The target is the Trp operon repressor from the Parcubacteria group.

Target sequence: MKTYNEANWDIMEVLAKITDRKTMSLFLKDLLTPQEFEEIHHRWQIIKLLNKTVTQREIAKKLNVSIATITRGSRALKNHKGGFNKILKSSEYYD

Starting binder: SNNLSNEEVKEILLSVQDRLIYLNDFVDAAEENGEDKAAEAQAMADGVRFDYEALLAVAERKAAAGNQKAKGPEKDIKKDLVFLDGLV

In silico complex, binder last:
């Protein structure tokens, strides 16, 4: 193996095979600390709002979250080939 | 002031956060444009840090006194201070 590719980590295969919400919730609750589990929820909410062009100021006001978390999301969205953009451009979620 | 209500803490936090958003955009724009604005960015950061630290002290005292609603702001302020230190 010449370079590591994190997509080949078996945790990625496990996550990709879980197709129901209840099993995913149980798995992530066991895998993550309570703080980490709540954090992924907030990060996704922020990303959805940023995608709808809600300003960072309004997101901070609406969700009562740190600027650090909002800015992380904003920078991730600048990567047009990133995972967030791949999901957000699905007509299933945002049309 | 040390006598801030939970609502006032959140309102002040939002005001300081708005300034941090501006500072982040200022730093990003300066880097993108190849401009040396380090002195200006530092001056803004010093003022923002001072206000965050003052508000953190209030939130920490309220949380220590059993005010559960002060714990969220306390956590968010600490994260924003770490982020601010990374900007300048």
């Amino acid at each position: 193996m010449k370079t590591y590719n994190e997509a080949n980590w078996d945790i990625m295969e496990v996550l990709a095979k879980i197709t129901d919400r209840k099993t995913m919730s149980l798995f992530l609750k066991d895998l993550l600390t309570p703080q980490e589990f709540e954090e992924i929820h907030h990060r996704w909410q922020i990303i959805k709002l940023l995608n709808k062009t809600v300003t960072q100021r309004e997101i901070a006001k609406k969700l009562n979250v740190s600027i650090a978390t909002i800015t992380r999301g904003s920078r991730a969205l600048k990567n047009h080939k990133g995972g967030f953009n791949k999901i957000l451009k699905s007509s299933e979620y945002y049309d | 002031s040390n006598n801030l209500s939970n609502e006032e803490v959140k309102e002040i936090l939002l005001s300081v956060q708005d300034r941090l958003i501006y500072l982040n955009d200022f730093v990003d724009a300066a880097e993108e444009n190849g401009e040396d604005k380090a002195a200006e960015a530092q001056a803004m950061a010093d003022g923002v840090r001072f206000d965050y630290e003052a508000l953190l002290a209030v939130a920490e005292r309220k949380a220590a006194a059993g005010n559960q609603k002060a714990k969220g702001p306390e956590k968010d302020i600490k994260k924003d201070l770490v982020f601010l230190d990374g900007l300048v």

All structures and binding effects here are computed rather than measured, so they may be mistaken.

We begin with L14F and D76E in the binder. L14 rests against target A60 and K61, and D76 against target V65 and S66. By the model's reckoning, this variant binds far more weakly than the starting design, which remains the working design. It has no reliable pose. Both side chains grow, so crowding is plausible, but either could be responsible.

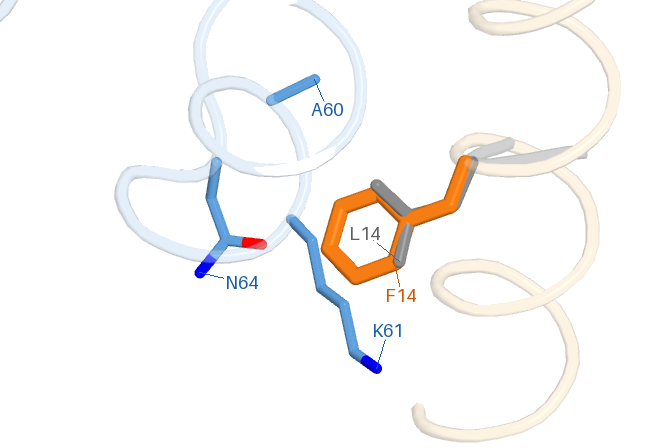
L14F near target A60, K61 and N64, overlaid on the earlier pose, with the old side chain gray, the new one orange and the target blue. Dashes in these pictures mark polar contacts in a single prediction; the discussion ignores those that don't recur across predictions.

Next come Q17F and D28S. Q17 hydrogen-bonds to the backbone of target V65 and leans on I67, while D28 only grazes target R75 and K78. The predicted outcome is a large loss against the working design, with no dependable placement on the target. Phenylalanine cannot supply glutamine's hydrogen bond, which may explain it, though D28S is not tested separately.

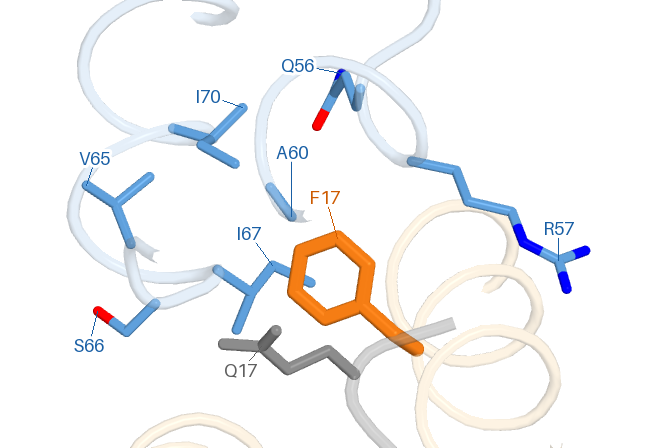
Q17F among target Q56, R57, A60, V65, S66, I67 and I70.

Y22K changes a binder residue on helix 1 that makes no lasting contact with the target. Following this mutation, predicted binding is enhanced, and K22 joins the working design. The lysine makes no lasting contact either, so the contacts don't explain the gain.

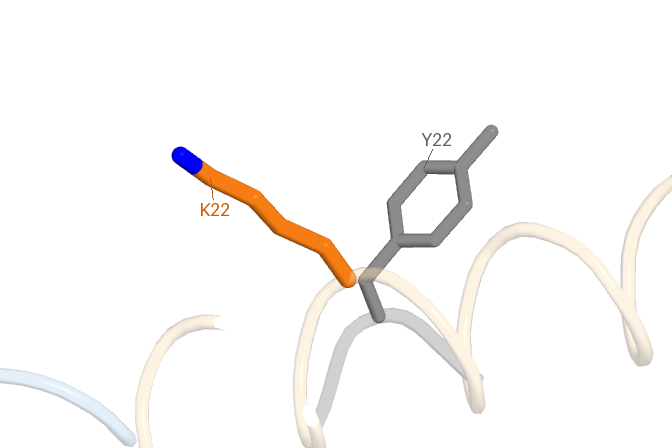
Y22K, with no target residue near enough to show.

On binder helix 3 we try D76N and K79D. D76 lies against target V65 and S66, while K79 touches S66 and forms a salt bridge with target E39. The model marks this pair as strongly affinity-enhancing, and both are carried forward.

N76 keeps the packing and adds hydrogen bonds to the backbone of target N64 and S66. D79 gives up the salt bridge and just brushes target S66 and A68. An amide can donate hydrogen bonds where a carboxylate only accepts, which probably suits this target loop, but the two mutations share the credit.

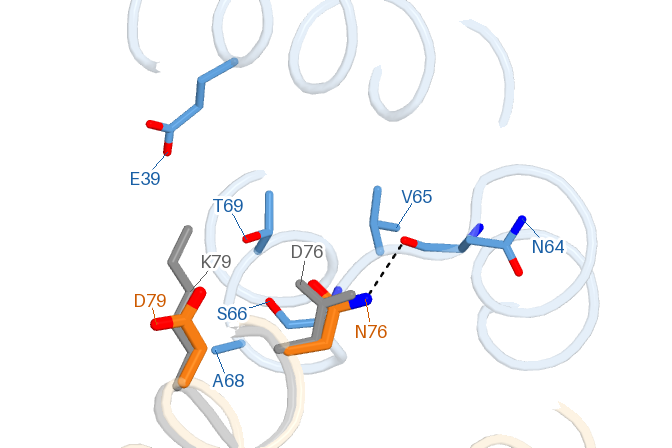
D76N and K79D with target E39, N64, V65, S66, A68 and T69.

V82A trims a helix 3 residue that has no regular contact with the target. In summary, the prediction is a neutral change, so V82 stays. Alanine doesn't engage the target either. Binder F83 loses a contact with target I67, apparently at little cost.

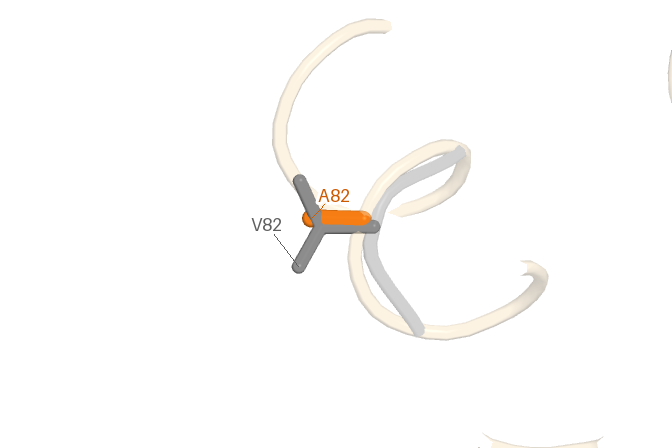
V82A, with no target residue in range.

The next step combines I21E, N76T and D80Y. I21 packs against target Q56, R57 and I67, and N76 holds the target loop. D80 sits on target S66 and I67, hydrogen-bonding to the backbone of I67 and A68. In a couple of words, the prediction is much worse than the working design. No convincing pose emerges. A charge in a packed site, a shorter side chain at 76 and a ring in place of D80 could each do harm.

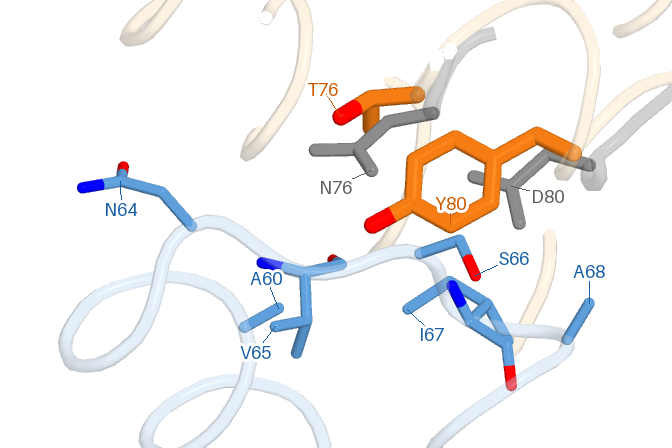
D80Y and N76T overlaid on the earlier pose, near target A60 and N64 through A68.

Now take L14E, N76Q and F83T. L14 covers target A60 and K61, N76 bonds to the loop backbone, and F83 lies across target I67, A68 and T71. The model rates this a far weaker binder than the working design and cannot place it with confidence. Two hydrophobic side chains turn polar and the amide at 76 moves outward, so both packing and hydrogen-bond geometry may suffer.

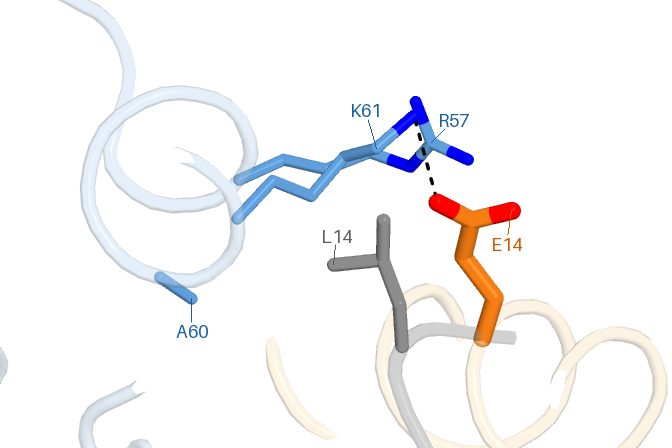
L14E beside target R57, A60 and K61.

I21E, D79N and D80L follow. I21 fits against target Q56, R57 and I67, D79 skims S66 and A68, and D80 bonds to the backbone of I67 and A68. Relative to the working design, the computed result is a heavy loss, with no trustworthy pose. Leucine cannot accept those hydrogen bonds, and glutamate probably sits poorly against target I67. Both I21E variants also replace D80, so the effects can't be separated.

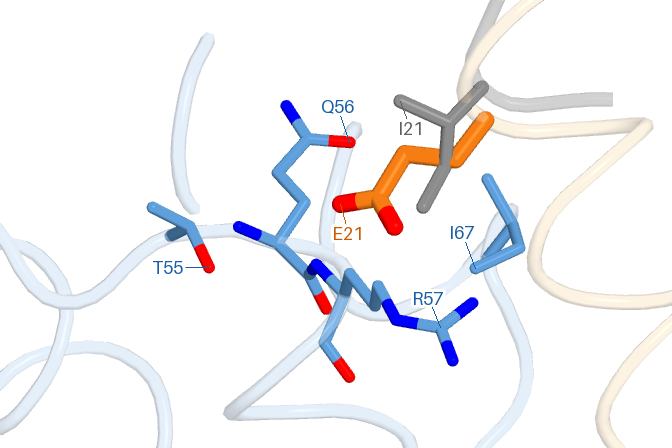
I21E overlaid on the earlier pose, with target T55, Q56, R57 and I67.

N2E and V48I alter a binder loop and helix 2, at positions with no sustained target contact. After these mutations, predicted binding is essentially unaltered, and neither is kept. The new side chains also stay off the interface, which fits the result.

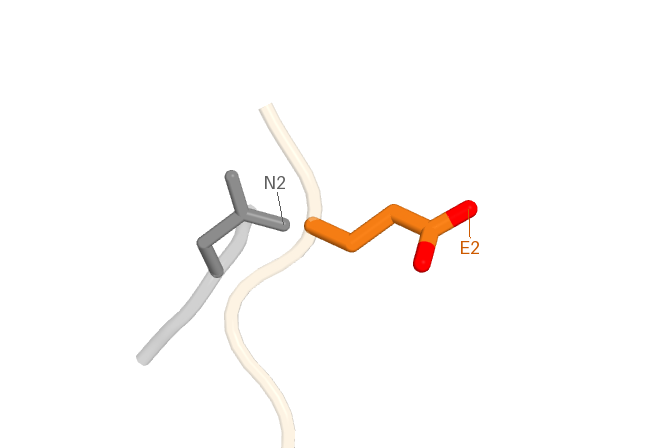
N2E, with no target residue close by.

Then we have Q17L, A45K and D80E. Q17 and D80 both hydrogen-bond to target backbone, at V65 and at I67 and A68 respectively, while A45 is off the interface. The model labels the set severely affinity-reducing, so it is dropped. The pose is uncertain. Leucine has no polar group, and glutamate keeps the charge but may reach too far for the same backbone bonds.

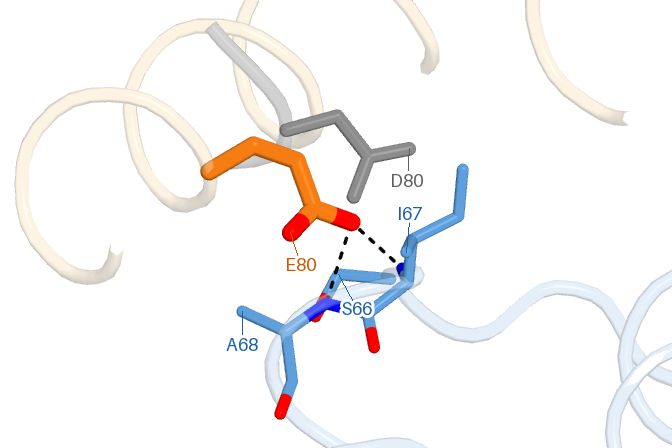
D80E next to target S66, I67 and A68.

Another step brings Q17Y, Y52L and D80T. Q17 and D80 make the backbone bonds just described, and Y52 on helix 2 has only a glancing contact with target I67. The predicted verdict is a major setback, and the working design stands. Again there is no credible pose. Tyrosine and threonine can both hydrogen-bond, but probably put their hydroxyls in the wrong places for these partners.

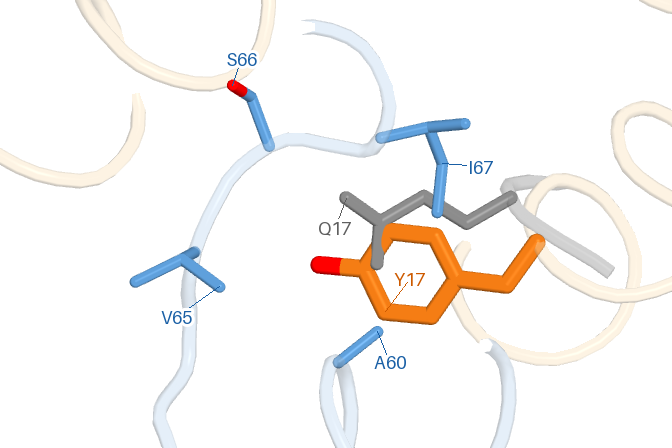
Q17Y overlaid on the earlier pose, near target A60, V65, S66 and I67.

A43V and G86D sit on binder helices 2 and 3, where neither original residue consistently touches the target. If I had to sum up the prediction in a word, it'd be neutral, and the pair is left out. Neither replacement engages the target. Binder F83 again slips off target I67, suggesting that this contact is dispensable.

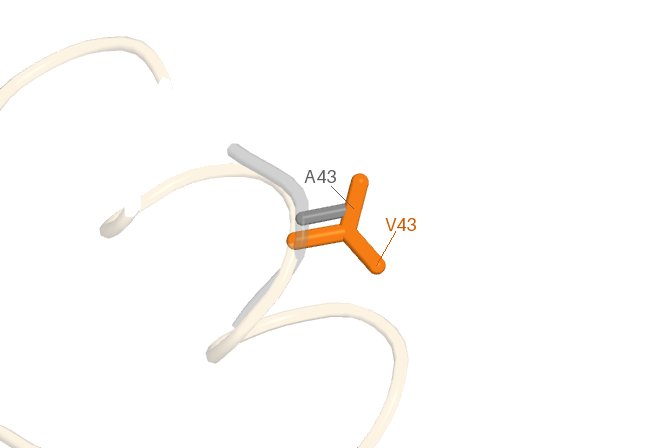
A43V, with no target residue within drawing distance.

Next are D18E, N76D and D79K. D18 packs against target R57 and forms a salt bridge with it, N76 bonds to the backbone of N64 and S66, and D79 barely reaches the target. By the model's estimate, this variant binds far more weakly than the working design, and it is set aside.

E18 preserves the contacts with target R57, and K79 restores the salt bridge to E39, but D76 loses the backbone hydrogen bonds. This undoes the earlier D76N and K79D pair, and suggests that those bonds are worth more than the salt bridge.

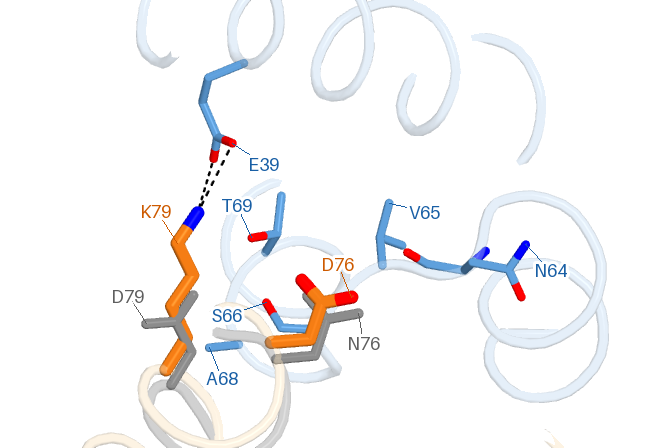
N76D and D79K with target E39, N64, V65, S66, A68 and T69.

We then pair L14Q with D18E. L14 rests on target A60 and K61, and D18 on R57. Compared with the working design, the predicted outcome is a loss, so neither is adopted.

Q14 hardly touches target K61, and E18 keeps the salt bridge to R57 but not the packing. Binder N24 picks up a hydrogen bond to target R75, while Q17 loses its bond to V65 and F83 its contact with I67. Weaker packing may be letting helix 1 shift.

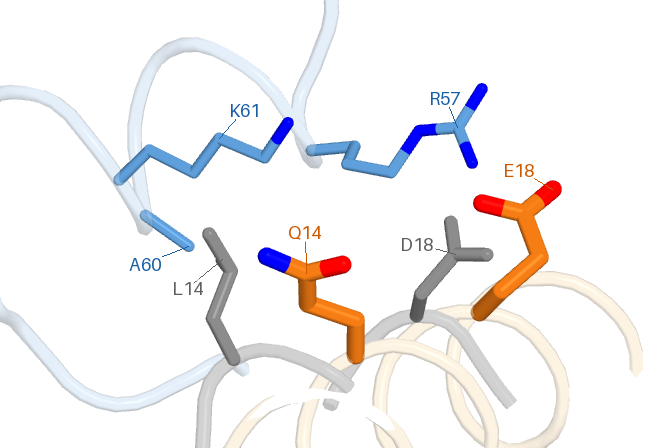
L14Q and D18E facing target R57, A60 and K61.

D18Y, N76D and F83I come next. D18 pairs with target R57, N76 bonds to the target loop, and F83 covers target I67, A68 and T71. With these mutations, predicted binding is sharply reduced and no clear pose remains, so the working design is unchanged. Losing a charge pair, a hydrogen-bond donor and a broad aromatic surface together is probably too much.

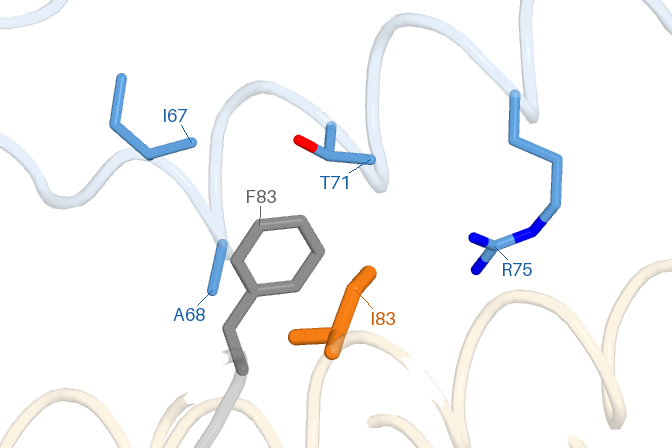
F83I against target I67, A68, T71 and R75.

Now consider N24R, A43V and F50A. N24 hydrogen-bonded to target R75 in the starting design, but none of the three has a persistent target contact in the working design. The model classes this set as affinity-enhancing, and all three are kept.

R24 hydrogen-bonds to target Q56 and T71 and packs against T71. Binder D28 gains a salt bridge to target R75, while F83 lets go of I67. V43 and A50 stay off the interface. Arginine's reach is the likeliest explanation, especially as A43V was part of a neutral pair earlier, but F50A may contribute.

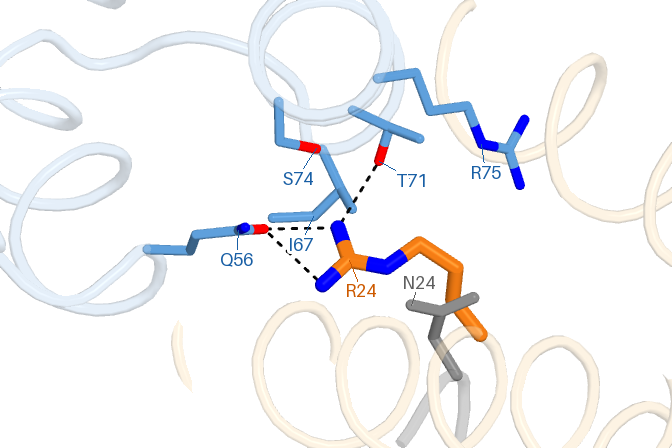
N24R among target Q56, I67, T71, S74 and R75.

That variant is the best overall, predicted to bind far better than the start and with a confidently modelled interface. It carries Y22K, N24R, A43V, F50A, D76N and K79D.

Final binder: SNNLSNEEVKEILLSVQDRLIKLRDFVDAAEENGEDKAAEAQVMADGVRADYEALLAVAERKAAAGNQKAKGPEKNIKDDLVFLDGLV

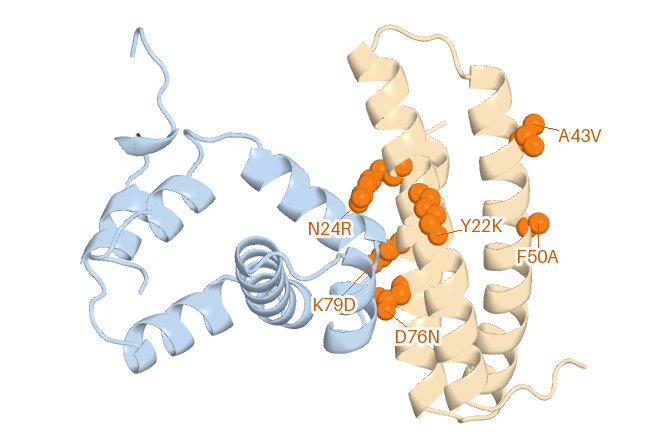
The final complex, with the target pale blue, the binder pale orange and side chains that differ from the start as orange spheres.

For this target, the predictions favor a binder whose helices 1 and 3 hydrogen-bond to the backbone from target N64 to A68. That means glutamine at binder position 17, asparagine at 76 (paired here with aspartate at 79) and aspartate at 80. Around them, the models favor hydrophobic packing: L14 on target A60 and K61, L20 and I21 around target I67, and F83 on target A68 and T71. At the edges, binder D18 lies against target R57, R24 reaches target Q56 and T71, and D28 pairs with target R75.

The predictions argue against making the packing residues polar, changing the length or bulk of the backbone-binding side chains, or trading the N76 and D79 pair for a salt bridge to target E39. Those warnings come from combined mutations, so treat any single position with some caution.